Biochemist: The target is a nitroreductase family deazaflavin-dependent oxidoreductase: MSDFNDWNSKIIDEFRAKGGKGLAQFGDALLLLHHTGARSGVERVSPLAYFDDGDRLVIVASKGGAPQNPDWFYNLKAHPDTKIEVGTETRAVRAAEIAGDDYEQTWARVTAAMPGFADYQTKTTRRIPLVALHGVE

The starting nanobody, numbered sequentially along its chain, is: EVQLVESGGGVVQPGGSLRLSCAASGFTLTNWSMSWVRQAPGKGPEWVSSILVYKNKILYADSVKGRFTISRDNSKNTLYLQMNSLRPEDTALYYCAKELYYNARSEYSSQGTLVTVSS

Predicted starting complex, target first:
Amino acid sequence: MSDFNDWNSKIIDEFRAKGGKGLAQFGDALLLLHHTGARSGVERVSPLAYFDDGDRLVIVASKGGAPQNPDWFYNLKAHPDTKIEVGTETRAVRAAEIAGDDYEQTWARVTAAMPGFADYQTKTTRRIPLVALHGVE
Amino acid sequence: EVQLVESGGGVVQPGGSLRLSCAASGFTLTNWSMSWVRQAPGKGPEWVSSILVYKNKILYADSVKGRFTISRDNSKNTLYLQMNSLRPEDTALYYCAKELYYNARSEYSSQGTLVTVSS
Repeated sequence: MSDFNDWNSKIIDEFRAKGGKGLAQFGDALLLLHHTGARSGVERVSPLAYFDDGDRLVIVASKGGAPQNPDWFYNLKAHPDTKIEVGTETRAVRAAEIAGDDYEQTWARVTAAMPGFADYQTKTTRRIPLVALHGVE
Repeated sequence: EVQLVESGGGVVQPGGSLRLSCAASGFTLTNWSMSWVRQAPGKGPEWVSSILVYKNKILYADSVKGRFTISRDNSKNTLYLQMNSLRPEDTALYYCAKELYYNARSEYSSQGTLVTVSS
């Protein structure tokens, strides 16, 4: 329990200190997602791997293949206008769940680049959601 | 069952070389970003090197650049760390780690392999 919180905070601190680059285990494939508790209203920051899909970034609600979606997925449905930290930039974004044919094609691109997400999908019967992060001016 | 088993540690003089191995089972090593992490006596964990699956990048801590080389052998499902020009400050218990995508966490073995660099 305490080891998880300590490790997560260490990753966040390192991310910010190094401008999102040269991170320990993650290089530049990590962003910090800001999300607001759907019920609590408490703001949280979660470090996540992301896939650069050109005009948008994609994050994966895999929760390691757990049977339930991560809390941040529901938080983004409740509060889709938020911000992310990517590199040295804090970027306003709007989150939107990817659906339909876009899901199929995007899942194929994501798992080609990060095959471990396909492994996560084998551990659960839920269809792992993909969330697009669109920049907001 | 995911298992990571490190080997190749030992006692070596300053300036010497060692090659660490990390045999993986229960998953396909090349599908995951993999790292070497070390922990010196009385110190916290220190990241050493990673081989990332996304964009196929290899990364090193500044303290080991030019001396250490991370690699893997897909046919043996094994990660390696070639350590050259070893220094006393490289003395540590070395672990390999499988990097999780969903929360920036890692899976480690509890054992590691001990490297001691002393005169």

Structural biologist: All the structures and outcomes here are predicted by a model; none is measured.

Biochemist: With that nanobody as the template, how does W32Y/R105T fare?

Structural biologist: The modelled interface deteriorates. In the template, binder Trp32 lies against target Gly116, Asp119 and Tyr120 and hydrogen-bonds to Asp119, while binder Arg105 rests on target Phe4 and Trp7. The mutant has no reliable placement, so its contacts are unknown, and we keep the template.

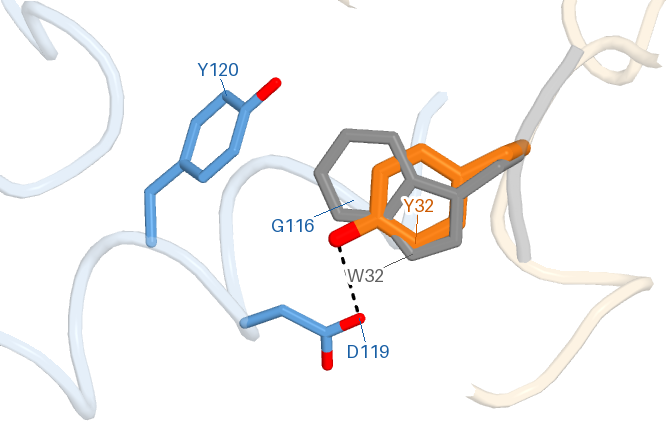
W32Y, with the old side chain gray, the new one orange, and target Gly116, Asp119 and Tyr120 blue. Dashes in these pictures mark polar contacts in a single prediction; the discussion ignores those that don't recur across predictions.

Biochemist: What about Y101I/R105V?

Structural biologist: It is a far poorer predicted binder. Binder Tyr101 normally meets target Met114, Gly116, Phe117 and Tyr120, with a backbone hydrogen bond to Tyr120. Two shorter, beta-branched side chains may fit badly, but without a dependable pose that remains a guess.

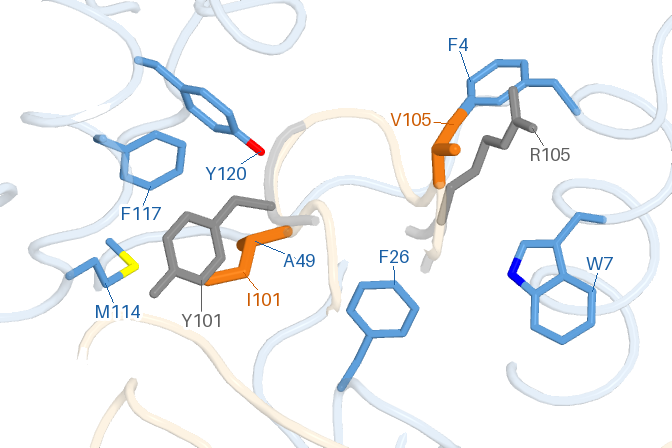
Y101I/R105V beside target Phe4, Trp7, Met114, Phe117 and Tyr120.

Biochemist: And N103P/R105Y/S106N?

Structural biologist: The modelled interaction is essentially unchanged, so the template stays. Binder Pro103 settles against target Ile11 and Pro47, where asparagine made little contact. Binder Tyr105 keeps target Trp7 but not Phe4. Position 106 loses its hydrogen bond to target Gln25, while binder Glu99 gains one. Gains and losses may cancel.

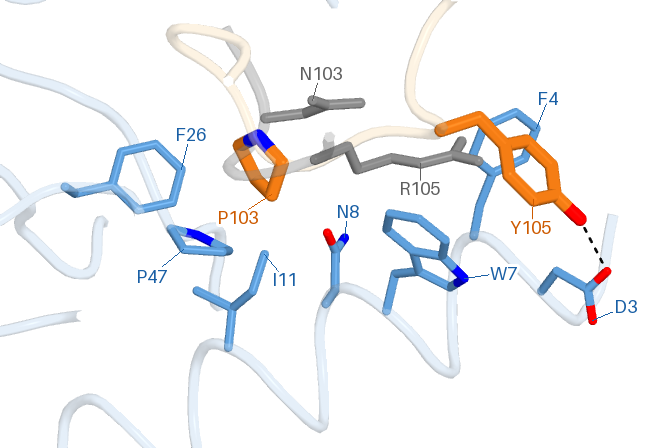
N103P/R105Y with target Phe4, Trp7, Ile11 and Pro47.

Biochemist: What happens with N31S/W32N/Y108Q?

Structural biologist: The calculation strongly disfavors it and finds no convincing pose. Binder Asn31 originally touches target Pro115 and shares a backbone hydrogen bond with Gly116, whereas binder Tyr108 only grazes target Gln25. Removing Trp32's broad ring from the target helix is a plausible cause, though it isn't isolated.

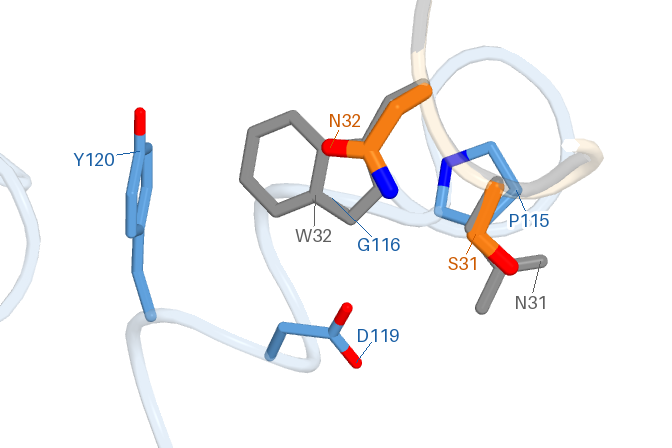
N31S/W32N laid onto the template's pose, near target Pro115, Gly116, Asp119 and Tyr120.

Biochemist: How about Y54H/N103T?

Structural biologist: The modelled interaction gets weaker, and the mutant cannot be placed with confidence. Binder Tyr54 sits among target Ala29, Phe51, Ala113 and Met114 and hydrogen-bonds to the Asp52 backbone. Histidine, shorter and more polar, probably cannot do both jobs. Binder Asn103 has little contact to lose.

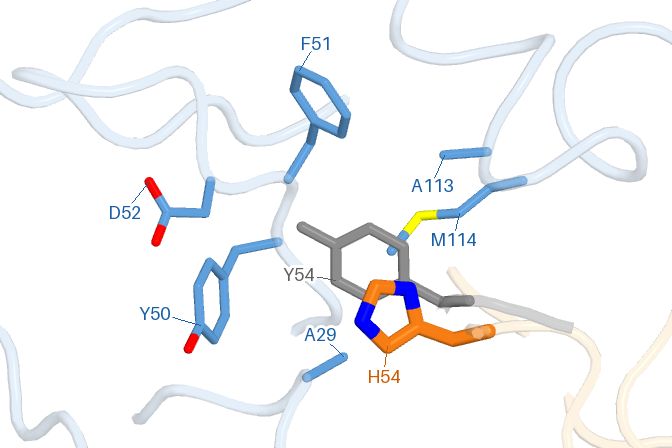
Y54H among target Ala29, Phe51, Asp52, Ala113 and Met114.

Biochemist: What does Y101G/S106L do?

Structural biologist: The modelled interface deteriorates sharply, leaving no trustworthy pose. Glycine removes the side chain that covers target Phe117 and its neighbors, and may loosen the binder's loop. Leucine at 106 also lacks serine's hydroxyl for hydrogen bonding to target Gln25.

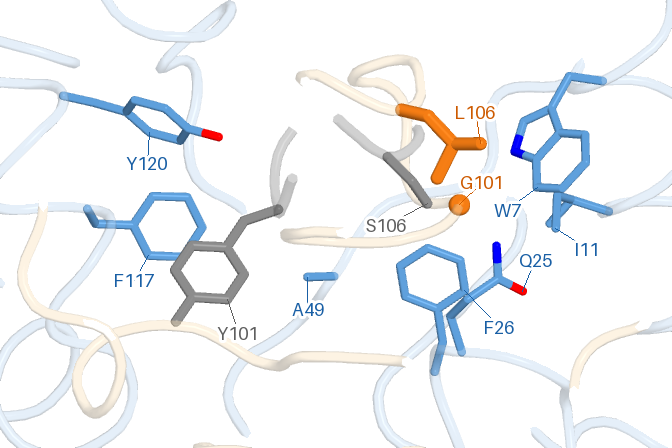
Y101G/S106L laid onto the template's pose, near target Gln25, Phe117 and Tyr120.

Biochemist: And N31R/L52I?

Structural biologist: The modelled interface improves, and this becomes the template. Binder Arg31 preserves the contacts with target Pro115 and Gly116, adding a hydrogen bond to the Pro115 backbone and a salt bridge to Asp119. Binder Ile52 touches target Gln25 as well as Phe26, which leucine already reached. Charge pairing and broader packing could both contribute.

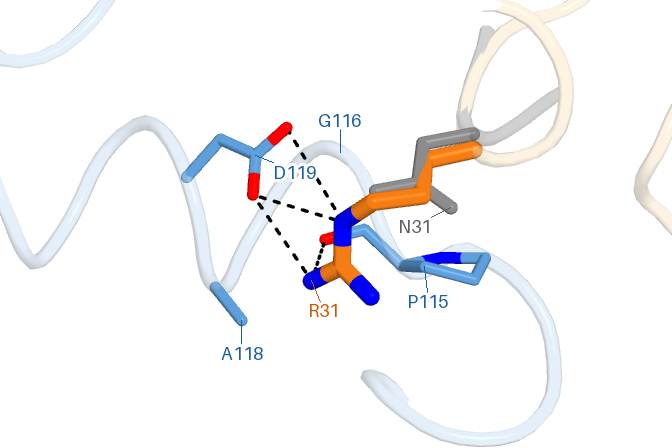
N31R beside target Pro115, Gly116 and Asp119.

Biochemist: How does W32L/Y101K compare with that?

Structural biologist: It is heavily disfavored by the calculation, with no reliable placement. Leucine cannot donate binder Trp32's hydrogen bond to target Asp119, and lysine would bring a charge toward the nonpolar target residues Met114 and Phe117. Either could be costly.

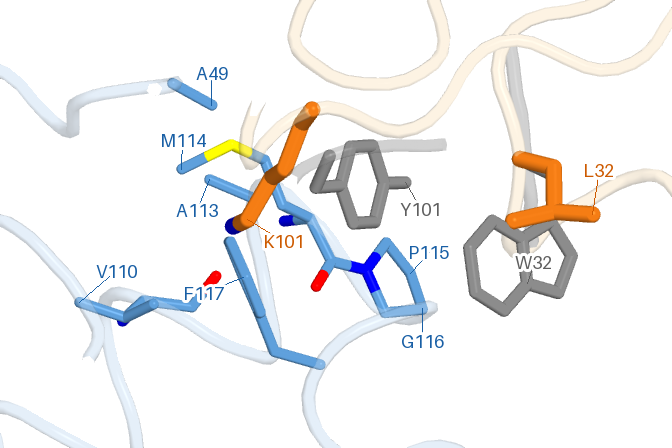
W32L/Y101K laid onto the template's pose, near target Met114, Pro115, Gly116 and Phe117.

Biochemist: What about Y54R/R105Y?

Structural biologist: The modelled interaction gets much weaker, and the pose is uncertain. Tyrosine at 105 was tolerated in another combination, so suspicion falls on binder Arg54. A flexible, charged side chain seems ill suited to the largely hydrophobic site around target Phe51 and Met114.

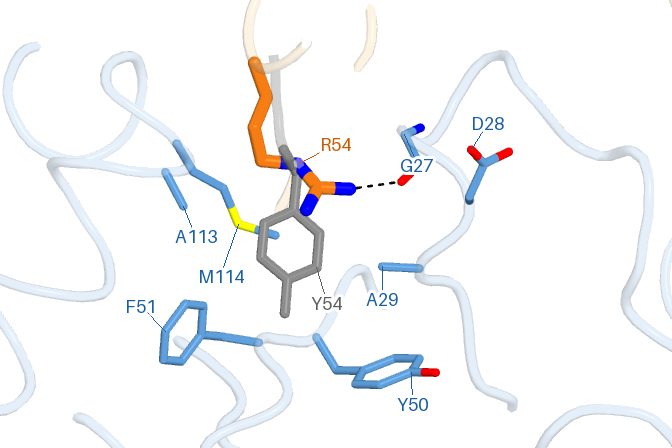
Y54R with target Ala29, Phe51, Ala113 and Met114.

Biochemist: And R105P/S106L?

Structural biologist: This mutant is a poorer predicted binder. Binder Leu106 makes fuller contact with target Gln25 than serine does, but Pro105 gives up target Trp7 and only brushes Phe4. Binder Tyr101 also loses target Met114, Gly116 and Phe117, suggesting a disturbance that spreads along the loop.

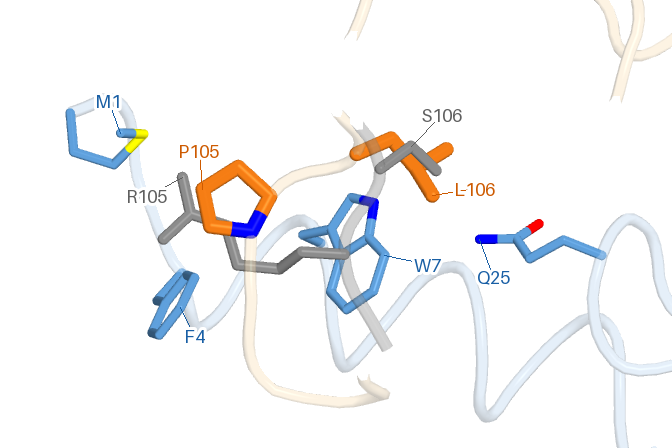
R105P/S106L near target Phe4, Trp7 and Gln25, with the template laid onto the mutant's pose.

Biochemist: What comes of R31T/S50T?

Structural biologist: The modelled interface deteriorates greatly. Binder Thr31 still touches target Pro115, but arginine's hydrogen bonds and salt bridge disappear, as does binder Trp32's bond to target Asp119. Binder Thr50 sits more fully against target Gln25, and binder Ala104 trades packing against target Ile11 for Trp7. The lost polar network is the likeliest explanation.

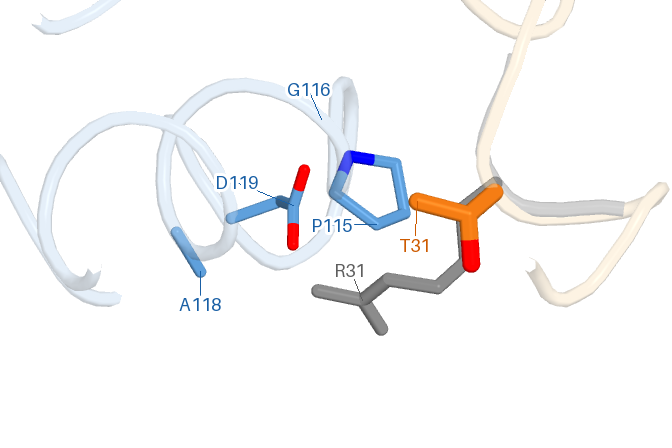
R31T next to target Pro115, Gly116 and Asp119.

Biochemist: How does R31H/Y101L/R105K do?

Structural biologist: It is a better predicted binder, and all three swaps enter the template. Binder His31 replaces the salt bridge to target Asp119 with packing and a hydrogen bond, still touching Pro115 and bonding to Gly116. Binder Leu101 loses target Met114 but retains Gly116, Phe117 and Tyr120, so an aromatic ring appears dispensable there. Binder Lys105 rests on target Trp7 as arginine did. These contacts don't clearly explain the gain.

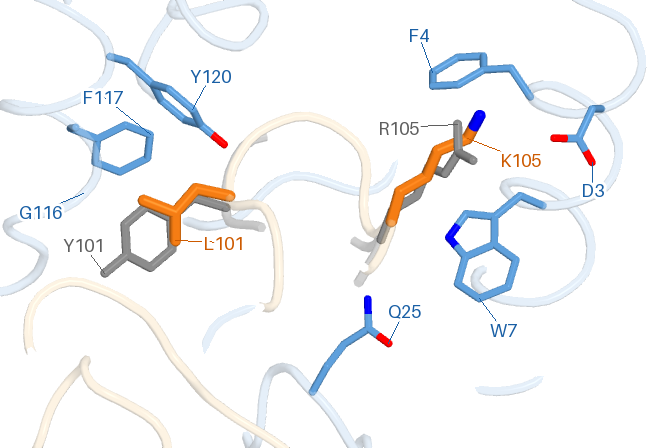
Y101L/R105K with target Trp7, Gly116, Phe117 and Tyr120.

Biochemist: What about S33N/Y54H/A104V?

Structural biologist: The calculation disfavors it. Binder Asn33 gains a hydrogen bond to the backbone of target Gln25, but His54 retains only target Met114 among tyrosine's partners. Binder Val104 adds target Pro47 while losing the backbone hydrogen bond to Trp7. The poorly filled tyrosine site may outweigh the additions.

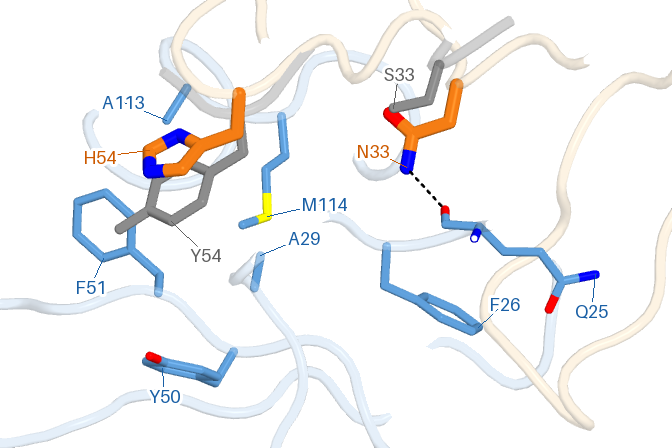
S33N/Y54H near target Gln25, Ala29, Phe51 and Met114.

Biochemist: And S50I/L101I/Y102F?

Structural biologist: The modelled interaction weakens. Binder Ile101 keeps leucine's partners, and Phe102 keeps tyrosine's: target Lys63, Gly64 and Tyr120. The visible change is around binder position 50, where isoleucine touches target Gln25 but forfeits serine's hydrogen bond to the Ala24 backbone. Binder Ile52 also loses Gln25, so a small polar residue may suit position 50 better.

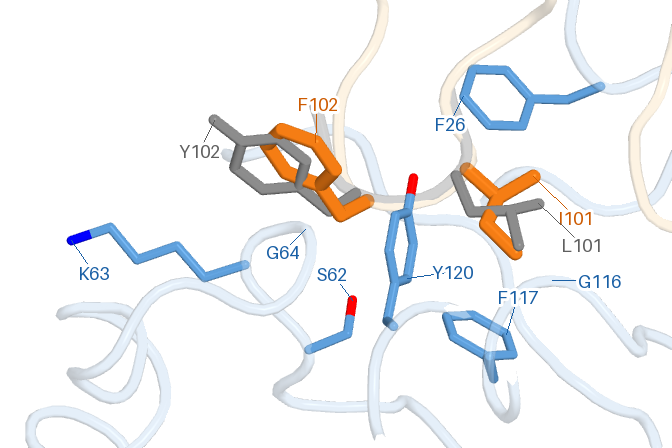
L101I/Y102F beside target Lys63, Gly64, Phe117 and Tyr120.

Biochemist: What happens with Y54F/Y102K?

Structural biologist: It is a much poorer predicted binder, and the pose shifts. Without the hydroxyl, binder Phe54 loses the bond to target Asp52, along with the Phe51 contact. Binder Lys102 leaves tyrosine's site and merely skims target Trp7, perhaps repelled by target Lys63. Binder Leu101 loses target Gly116 and Phe117, and binder Leu100 replaces Glu99 against target Gln25.

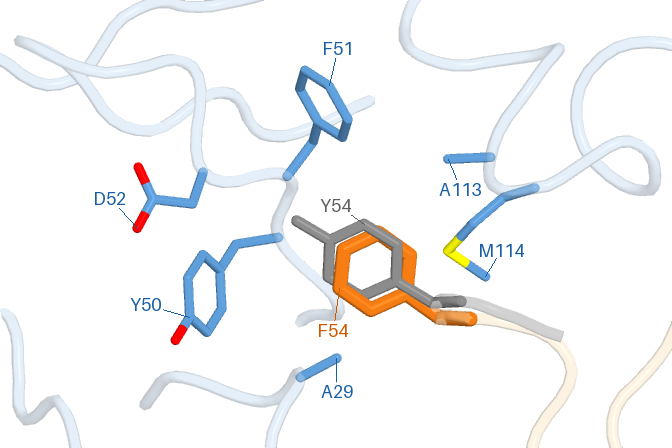
Y54F among target Ala29, Phe51, Asp52, Ala113 and Met114.

Biochemist: How about L100T/Y102Q?

Structural biologist: The calculation favors it, and both swaps are kept. Binder Gln102 gives up target Tyr120 but stays against Lys63 and hydrogen-bonds to the Gly64 backbone; a neutral amide plausibly suits that loop. Binder Thr100, like leucine, makes only glancing contact. Elsewhere, binder Lys57 and Asn103 gain packing against target Asp28 and Pro47 respectively, while binder Ala104 loses target Ile11.

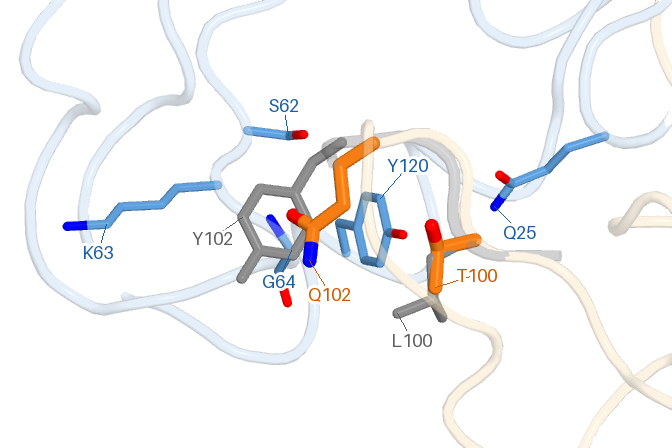
L100T/Y102Q with target Gln25, Lys63, Gly64 and Tyr120.

Biochemist: Which design ranks highest overall?

Structural biologist: That one, carrying N31H/L52I/L100T/Y101L/Y102Q/R105K relative to the start. It is a far better predicted binder, with a confidently modelled interface. Its sequence is: EVQLVESGGGVVQPGGSLRLSCAASGFTLTHWSMSWVRQAPGKGPEWVSSIIVYKNKILYADSVKGRFTISRDNSKNTLYLQMNSLRPEDTALYYCAKETLQNAKSEYSSQGTLVTVSS

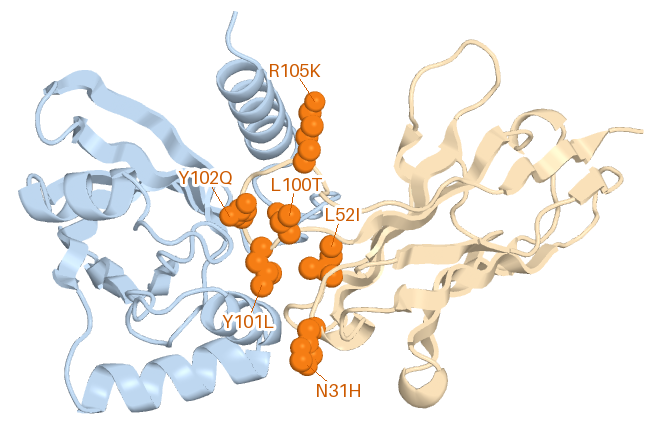
The whole final complex, with the target pale blue, the binder pale orange, and side chains that differ from the start as orange spheres.

Biochemist: So what does this target want from a binder?

Structural biologist: Every mutant combines swaps, so preferences at single positions are inferences. Along the target helix bearing Pro115, Asp119 and Tyr120, the predictions favor binder Trp32, histidine or arginine at 31 to engage Asp119, and leucine or tyrosine at 101 to cover nonpolar surface. They also favor binder Tyr54, whose ring fills a hydrophobic site while its hydroxyl reaches the backbone of target Asp52.

Along the target loop from Ala24 to Asp28, the favored binder offers Ser50 for a hydrogen bond, Ile52 for packing and Lys57 for a salt bridge. Neutral, polar Gln102 suits the target's Lys63 and Gly64, and a long side chain at 105, such as lysine, lies against target Trp7.

The predictions disfavor combinations that replace binder Trp32 or Tyr54, shorten 31 to serine or threonine, or enlarge Ser50. The same goes for those with glycine, lysine or isoleucine at 101, lysine at 102, or proline, valine or threonine at 105.